Designing a minibinder for a pigeon pea protein

The target is an integrase zinc-binding domain-containing protein from pigeon pea, Cajanus cajan, and the sequence used here may be a single domain of it.

Target sequence: MTSIWNHLKEGTLPEDKDEARKMRMRSAKFVIIEDELFKRGVSTPLLKCLTASQAAYVIKEIHQGICDMHSGARSMATRVLRAGYYWPTLKSDCQSHIQKCKECQ

The binder is a miniprotein of 85 residues, starting from this sequence: DDFYFDRLEIHVRIAQHNEEQGREDLRRDSIKMIFMTLRQMGEKNVRKNRKRAKKLFKLIEKVIEDPDEKSLEKFRKLKEKLLSQ

Modelled complex:
């Protein structure tokens, strides 16, 4: 996310032309609003991009606040997205969190 | 499938949970998400299900607690605008 941030704020690109083209394409899906990074949805509201520490906190709060004992990792990831959050490893992080929870097993 | 209403309901529940846990900063984060969602949602999406919107707005009002009432006043003005049709 840092490279996308730098591109959107400062216009920086990798020196390699192919990597620069890929950076432009990836960055087109994001916007910066009031110094926060958001991901554009096709037909959904904006998603707030989170750091790793923010993501861990959000996963824990959504799991504790709205989890029933029948929810799986895919249901958890969907609830995080519907809550309006995004980060590149969202799906795997939700899976890892559910696998560590004794109450969901 | 209504993304806006689902997001509002999720954050109402998170705000209620964090109020019970005494985590005021986390409750306020959910309230910020509620306001962002309401602004993106707009009058058009409220009209799609006014009954559900009115029920949810009552819950939102209850979870917005502010000693200086600024957040509650902002919500009431936004609610009036969103329901004006």
């Amino acid at each position: 996310m840092t490279s996308i941030w730098n591109h959107l704020k400062e216009g920086t690109l990798p020196e390699d032309k192919d990597e620069a083209r890929k950076m432009r394409m990836r960055s087109a899906k994001f916007v910066i609003i009031e110094d926060e990074l958001f991901k554009r949805g096709v037909s959904t509201p904006l998603l707030k991009c989170l750091t790793a520490s923010q993501a861990a906190y959000v996963i824990k709060e959504i799991h504790q606040g709205i989890c029933d004992m029948h929810s799986g990792a895919r249901s958890m990831a969907t609830r995080v997205l519907r809550a309006g959050y995004y980060w590149p490893t969202l799906k795997s992080d939700c899976q890892s969190h559910i696998q560590k929870c004794k109450e969901c097993q | 499938d209504d993304f806006y209403f689902d997001r509002l309901e999720i954050h109402v529940r998170i705000a209620q949970h964090n109020e019970e846990q005494g985590r005021e900063d986390l409750r306020r984060d959910s309230i910020k998400m509620i306001f962002m969602t309401l602004r993106q949602m707009g009058e058009k999406n409220v009209r799609k299900n006014r009954k559900r919107a009115k029920k949810l707005f009552k819950l939102i009002e209850k979870v917005i607690e502010d000693p200086d009432e600024k957040s509650l006043e902002k919500f009431r003005k936004l609610k009036e605008k969103l329901l004006s049709q």

The site on the target brings together residues from helices, including Tyr57, Glu61, Arg82 and Ala83, from strands, including Phe38 and Lys48, and from loops, including Ser43 to Leu46 and Tyr85. Every structure and outcome below is a model's prediction, and none has been checked by experiment.

Each candidate is made from the working design, the best so far, and compared with it. At first that is the starting design, which cannot be placed on the target with confidence.

What happens when the binder's first helix takes the mutations Phe3 to Val and Ile10 to Lys? Neither original residue has contacts that can be trusted.

Result: The candidate ranks worse and is set aside. Without a dependable pose, there is no structural explanation.

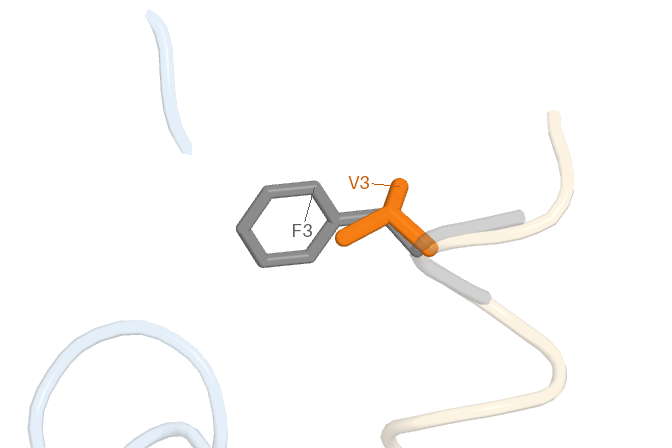
Binder Phe3 to Val, with the old binder overlaid on the new pose, the old side chain gray and the new one orange; target residues, blue in close-ups, are too distant to be drawn here. Each close-up shows one of several predicted models, with close polar atoms joined by dashes; the text goes by what most predictions agree on, which may be fewer bonds.

What about Arg7 to Phe, which trades a positive charge in the binder's first helix for an aromatic ring? The arginine's partners are uncertain.

Result: It underperforms in silico, and the binder's placement remains unresolved.

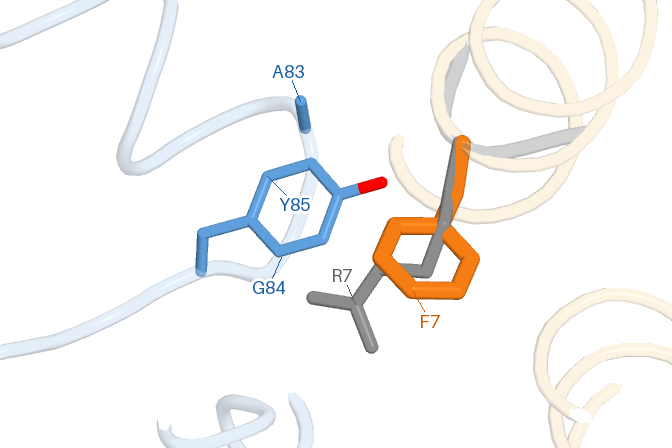
Binder Arg7 to Phe near target Ala83, Gly84 and Tyr85, with the old binder overlaid on the new pose.

How does the binder respond to Arg7 to Asp, a charge reversal at the same position?

Result: This also ranks worse, with no reliable pose to say why. The starting design remains the working design.

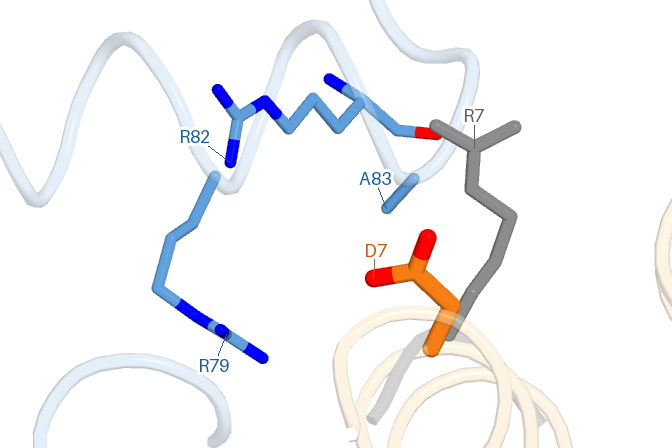
Binder Arg7 to Asp near target Arg79, Arg82 and Ala83, with the old binder overlaid on the new pose.

What follows from pairing Phe3 to Pro with Arg7 to Asn, at binder positions whose contacts are still undefined?

Result: The candidate ranks far better and becomes the working design, now with a defined pose. Binder Pro3 rests against target Thr44 and Arg82. Binder Asn7 lies against target Pro45 and hydrogen-bonds to the backbone of Arg82 and Ala83. Proline is often comfortable at the start of a helix, while asparagine's short, neutral amide can both donate and accept hydrogen bonds, unlike the side chains of Arg, Phe or charged Asp. Either feature may matter, but the mutations arrive together and neither can take the credit alone.

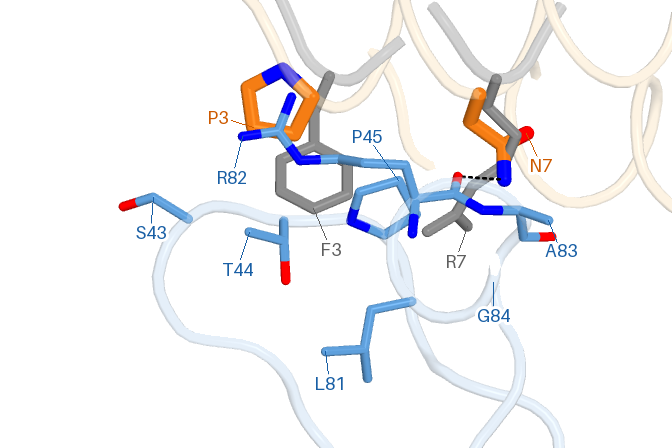
Binder Phe3 to Pro and Arg7 to Asn beside target Ser43 to Pro45 and Leu81 to Gly84.

How do the conservative mutations Ile14 to Val and Leu26 to Ile fare? Binder Ile14, in the first helix, touches target Ile66, and binder Leu26, in the second, touches target Tyr57.

Result: The modelled interaction gets weaker. Ile26 still meets the tyrosine, but Val14 has no lasting target contact. Binder Asp1, Pro3 and Ile10 lose their contacts with target Arg82, although binder Asp29 gains a salt bridge to target Lys48. Valine may be too short at position 14, but its effect is not isolated.

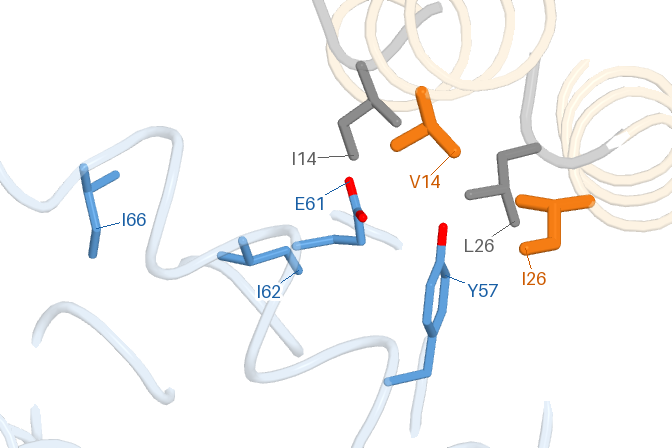
Binder Ile14 to Val and Leu26 to Ile with target Tyr57, Glu61, Ile62 and Ile66.

What if Asp1 to Tyr is combined with Leu26 to Val? Asp1, in the binder's opening loop, forms a salt bridge with target Arg82, while Leu26 leans on target Tyr57.

Result: The candidate ranks far worse, and its pose becomes uncertain. Removing the charge pair, shortening the leucine to a residue less suited to helices, or both could be responsible.

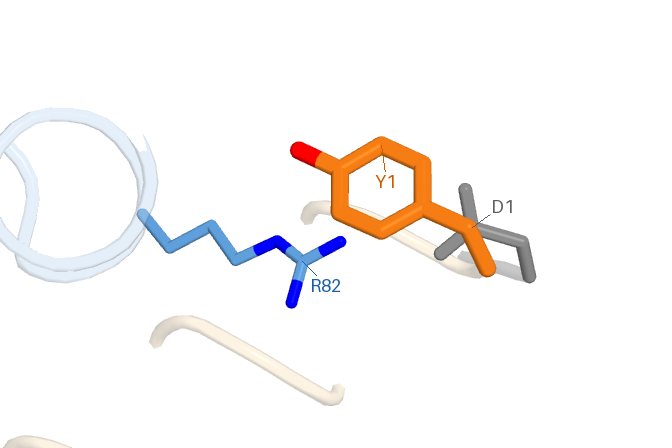
Binder Asp1 to Tyr with target Arg82.

What does Asp29 to Met do? This aspartate, in the binder's second helix, has no consistent partner on the target.

Result: It ranks worse, even though Met29 reaches target Tyr85. The added contact does not explain the decline, and Asp29 stays.

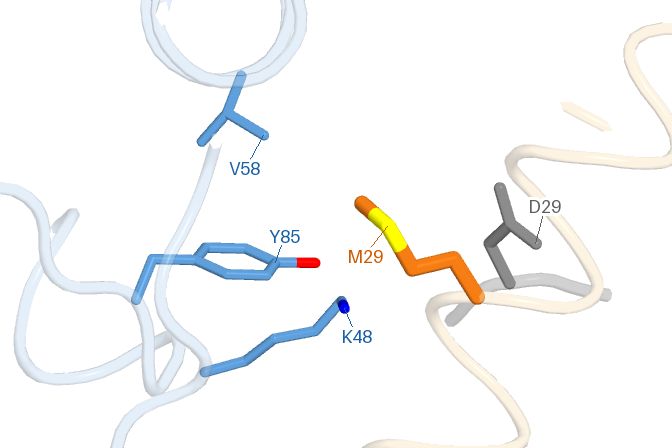
Binder Asp29 to Met with target Lys48, Val58 and Tyr85.

How does Tyr4 to Phe, the removal of a hydroxyl group, affect the design? Tyr4, in the binder's first helix, lies against target Thr44 and Pro45.

Result: The ranking is essentially unchanged, and Tyr4 is kept. Phenylalanine touches the same residues, suggesting that the ring provides the contact and the hydroxyl adds little.

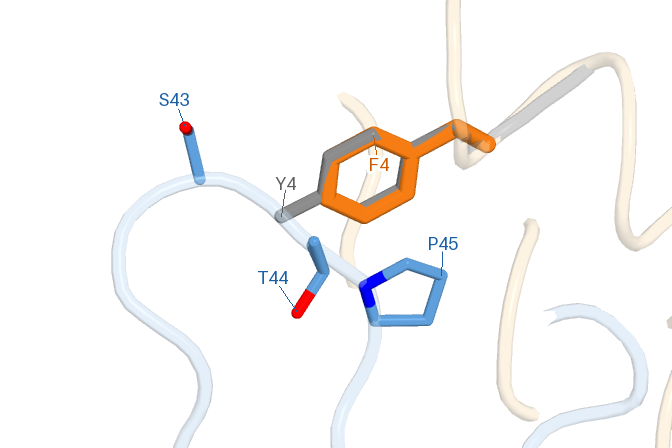
Binder Tyr4 to Phe with target Ser43, Thr44 and Pro45.

What comes of His17 to Arg, farther along the binder's first helix? The histidine only grazes target Glu61 and Gln64.

Result: The modelled interaction gets stronger, and Arg17 joins the working design. It forms a salt bridge with target Glu61 and lies along Gln64, probably because it brings greater reach and a dependable positive charge. Elsewhere, binder Asp6 gains contact with target Arg82, and binder Ile10 with target Arg79.

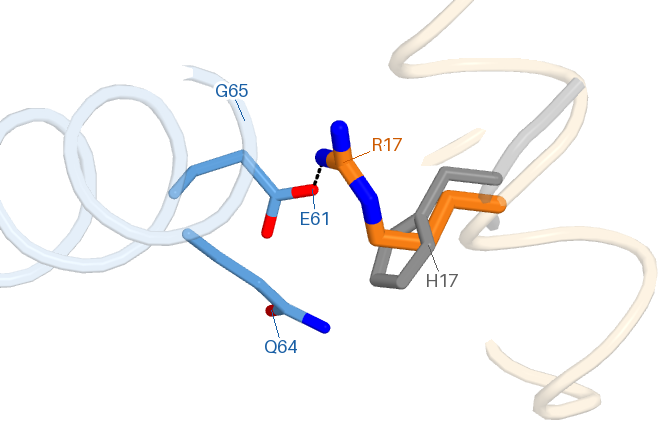
Binder His17 to Arg with target Glu61, Gln64 and Gly65.

What is the effect of Pro3 to Val together with Arg17 to Lys? Binder Pro3 now touches target Ser43, Thr44 and Arg82, while binder Arg17 pairs with target Glu61 and contacts Gln64.

Result: The candidate underperforms in silico by a wide margin. Lys17 keeps the salt bridge and hydrogen-bonds to target Gln64. Val3 touches target Thr44 and Pro45 but not Arg82, against which binder Asp6 also stops packing. A poorer fit around that arginine is a plausible cause, though the lysine may contribute too.

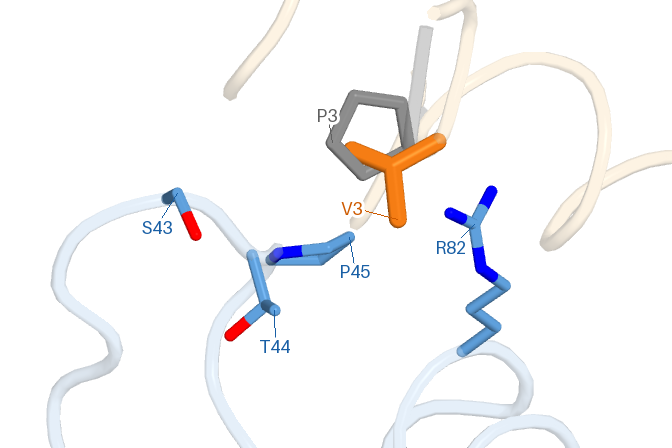
Binder Pro3 to Val with target Ser43, Thr44, Pro45 and Arg82.

How does Asp29 to Met behave in a binder that carries Arg17? The aspartate still lacks a regular target contact.

Result: Again it ranks worse. Methionine meets target Tyr57 this time, and the contacts offer no clear reason for the loss.

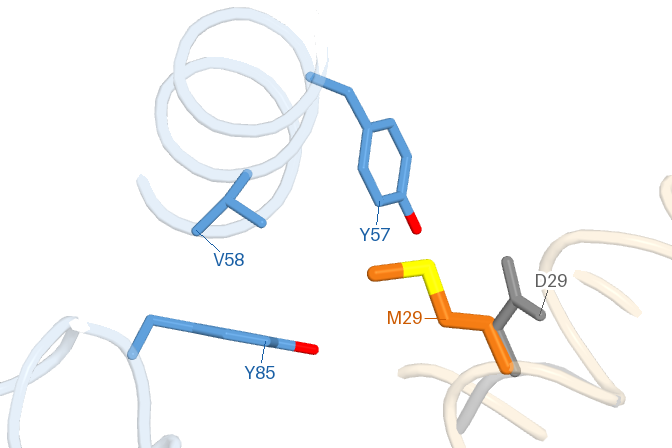
Binder Asp29 to Met with target Tyr57, Val58 and Tyr85.

What about Met36 to Leu in the binder's second helix? The methionine sits against the hydrophobic target residues Ile33 and Phe38.

Result: The two designs rank about level, so Met36 remains. Leucine keeps only the contact with target Phe38, which suggests some tolerance in the shape of this hydrophobic side chain.

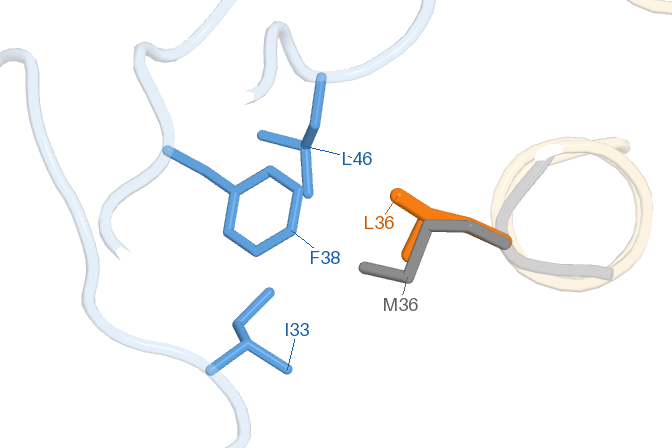
Binder Met36 to Leu with target Ile33, Phe38 and Leu46.

Where does Gln40 to Arg lead? Gln40, in the binder's second helix, fits against target Pro45 and Leu46 and hydrogen-bonds to the Leu46 backbone.

Result: The modelled interaction gets much weaker. Arg40 still touches target Leu46 but loses the hydrogen bond and the Pro45 contact, and binder Pro3 parts from target Thr44. New contacts, from binder Arg23 to target Tyr57 and from binder Asp29 to target Lys48 and Tyr85, do not compensate. The longer, charged side chain probably fits this loop poorly.

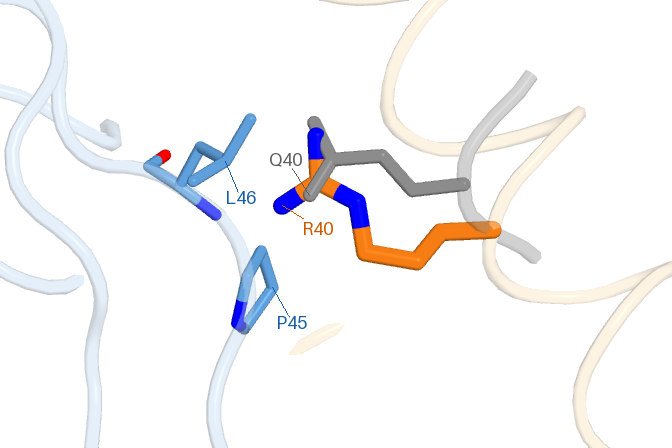
Binder Gln40 to Arg with target Pro45 and Leu46.

What happens with Pro3 to Ala plus Gln40 to Glu? Binder Pro3 contacts target Ser43, Thr44 and Arg82, and binder Gln40 contacts target Pro45 and Leu46.

Result: This ranks far worse, although little changes in the contacts. Ala3 still touches target Thr44 and Arg82, and Glu40 retains the packing and the backbone hydrogen bond. Losing proline's rigidity or putting a charge against the loop may be costly, but this pair cannot distinguish them.

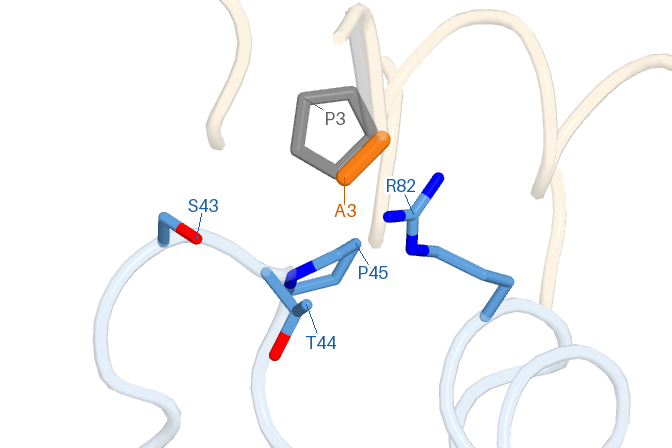
Binder Pro3 to Ala with target Ser43, Thr44, Pro45 and Arg82.

How does Asn18 to Glu fare? This asparagine, in the binder's first helix, just brushes target Tyr57 and Glu61.

Result: It underperforms in silico. Glu18 places a negative charge close to target Glu61, making repulsion a likely reason. Binder Asp6 also loses its packing against target Arg82.

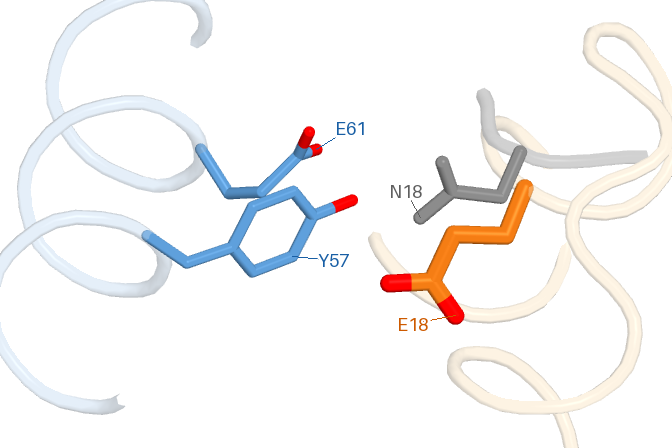
Binder Asn18 to Glu with target Tyr57 and Glu61.

What do His11 to Asn and Ser30 to His do together? His11, in the binder's first helix, hydrogen-bonds to the backbone of target Ala83 and touches Tyr85. Ser30, in its second helix, makes no persistent target contact.

Result: The candidate outperforms the working design in silico and replaces it. Asn11 preserves the backbone bond and hydrogen-bonds to target Tyr85. His30 rests on target Tyr57 and hydrogen-bonds to both Tyr57 and Tyr85. Giving these tyrosines polar partners probably helps, though each mutation's share is unknown.

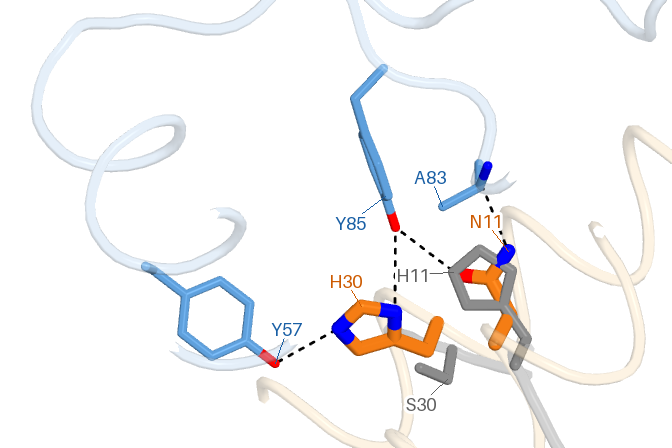
Binder His11 to Asn and Ser30 to His with target Tyr57, Ala83 and Tyr85.

What if Ile14 to Leu accompanies Asp29 to Met? Binder Ile14 now lies against target Glu61, while binder Asp29 remains without a stable partner.

Result: The ranking holds about even, and neither mutation is kept. Leu14 maintains the same contact, Met29 touches target Lys48, Tyr57 and Tyr85, and binder His30 gains packing against target Tyr85. Why the extra contacts bring no gain is unclear.

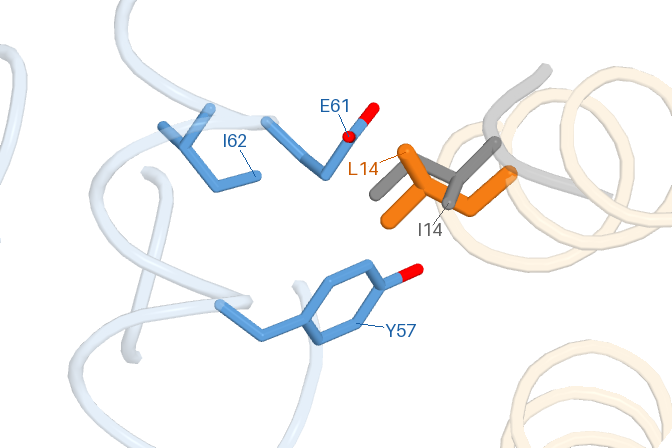
Binder Ile14 to Leu with target Tyr57, Glu61 and Ile62.

The best design overall carries Phe3 to Pro, Arg7 to Asn, His11 to Asn, His17 to Arg and Ser30 to His. It ranks far better than the start, and its interface is predicted with confidence.

Final sequence: DDPYFDNLEINVRIAQRNEEQGREDLRRDHIKMIFMTLRQMGEKNVRKNRKRAKKLFKLIEKVIEDPDEKSLEKFRKLKEKLLSQ

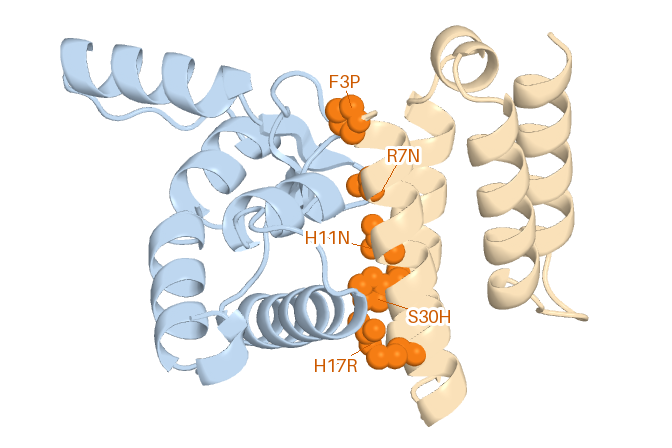
The whole final complex, with the target pale blue, the binder pale orange and side chains that differ from the start as orange spheres.

Against this target, the predictions favor a binder that presents two helices. Early in the first, they favor proline at position 3 and an aromatic ring at 4 against the target's Thr44 and Pro45 loop. Acidic binder residues Asp1 and Asp6 pair with target Arg82, and Asp1 also with target Arg74. Small amides at binder positions 7 and 11 bond to the target backbone around Ala83, while hydrophobic binder Ile10 nestles among target Ile62, Arg79, Arg82 and Ala83. Farther along the binder, isoleucine or leucine appears to suit position 14, and arginine at 17 complements target Glu61.

On the second helix, the favored design offers Leu26 to target Tyr57 and a hydrogen-bonding His30 to target Tyr57 and Tyr85. Binder Met33 covers target Lys48, Gly84 and Tyr85, methionine or leucine at 36 meets target Phe38, and a neutral glutamine at 40 bonds to the backbone of target Leu46.

The predictions argue against binder Phe or Asp at 7, Glu at 18 and Arg at 40. Less certainly, because the evidence comes from paired mutations, they also discourage replacing Asp1 or Pro3, shortening 14 or 26 to valine, and placing Glu at 40. Methionine at 29 adds contacts in every candidate that carries it without improving any, so touching more of the target is not enough to strengthen predicted binding.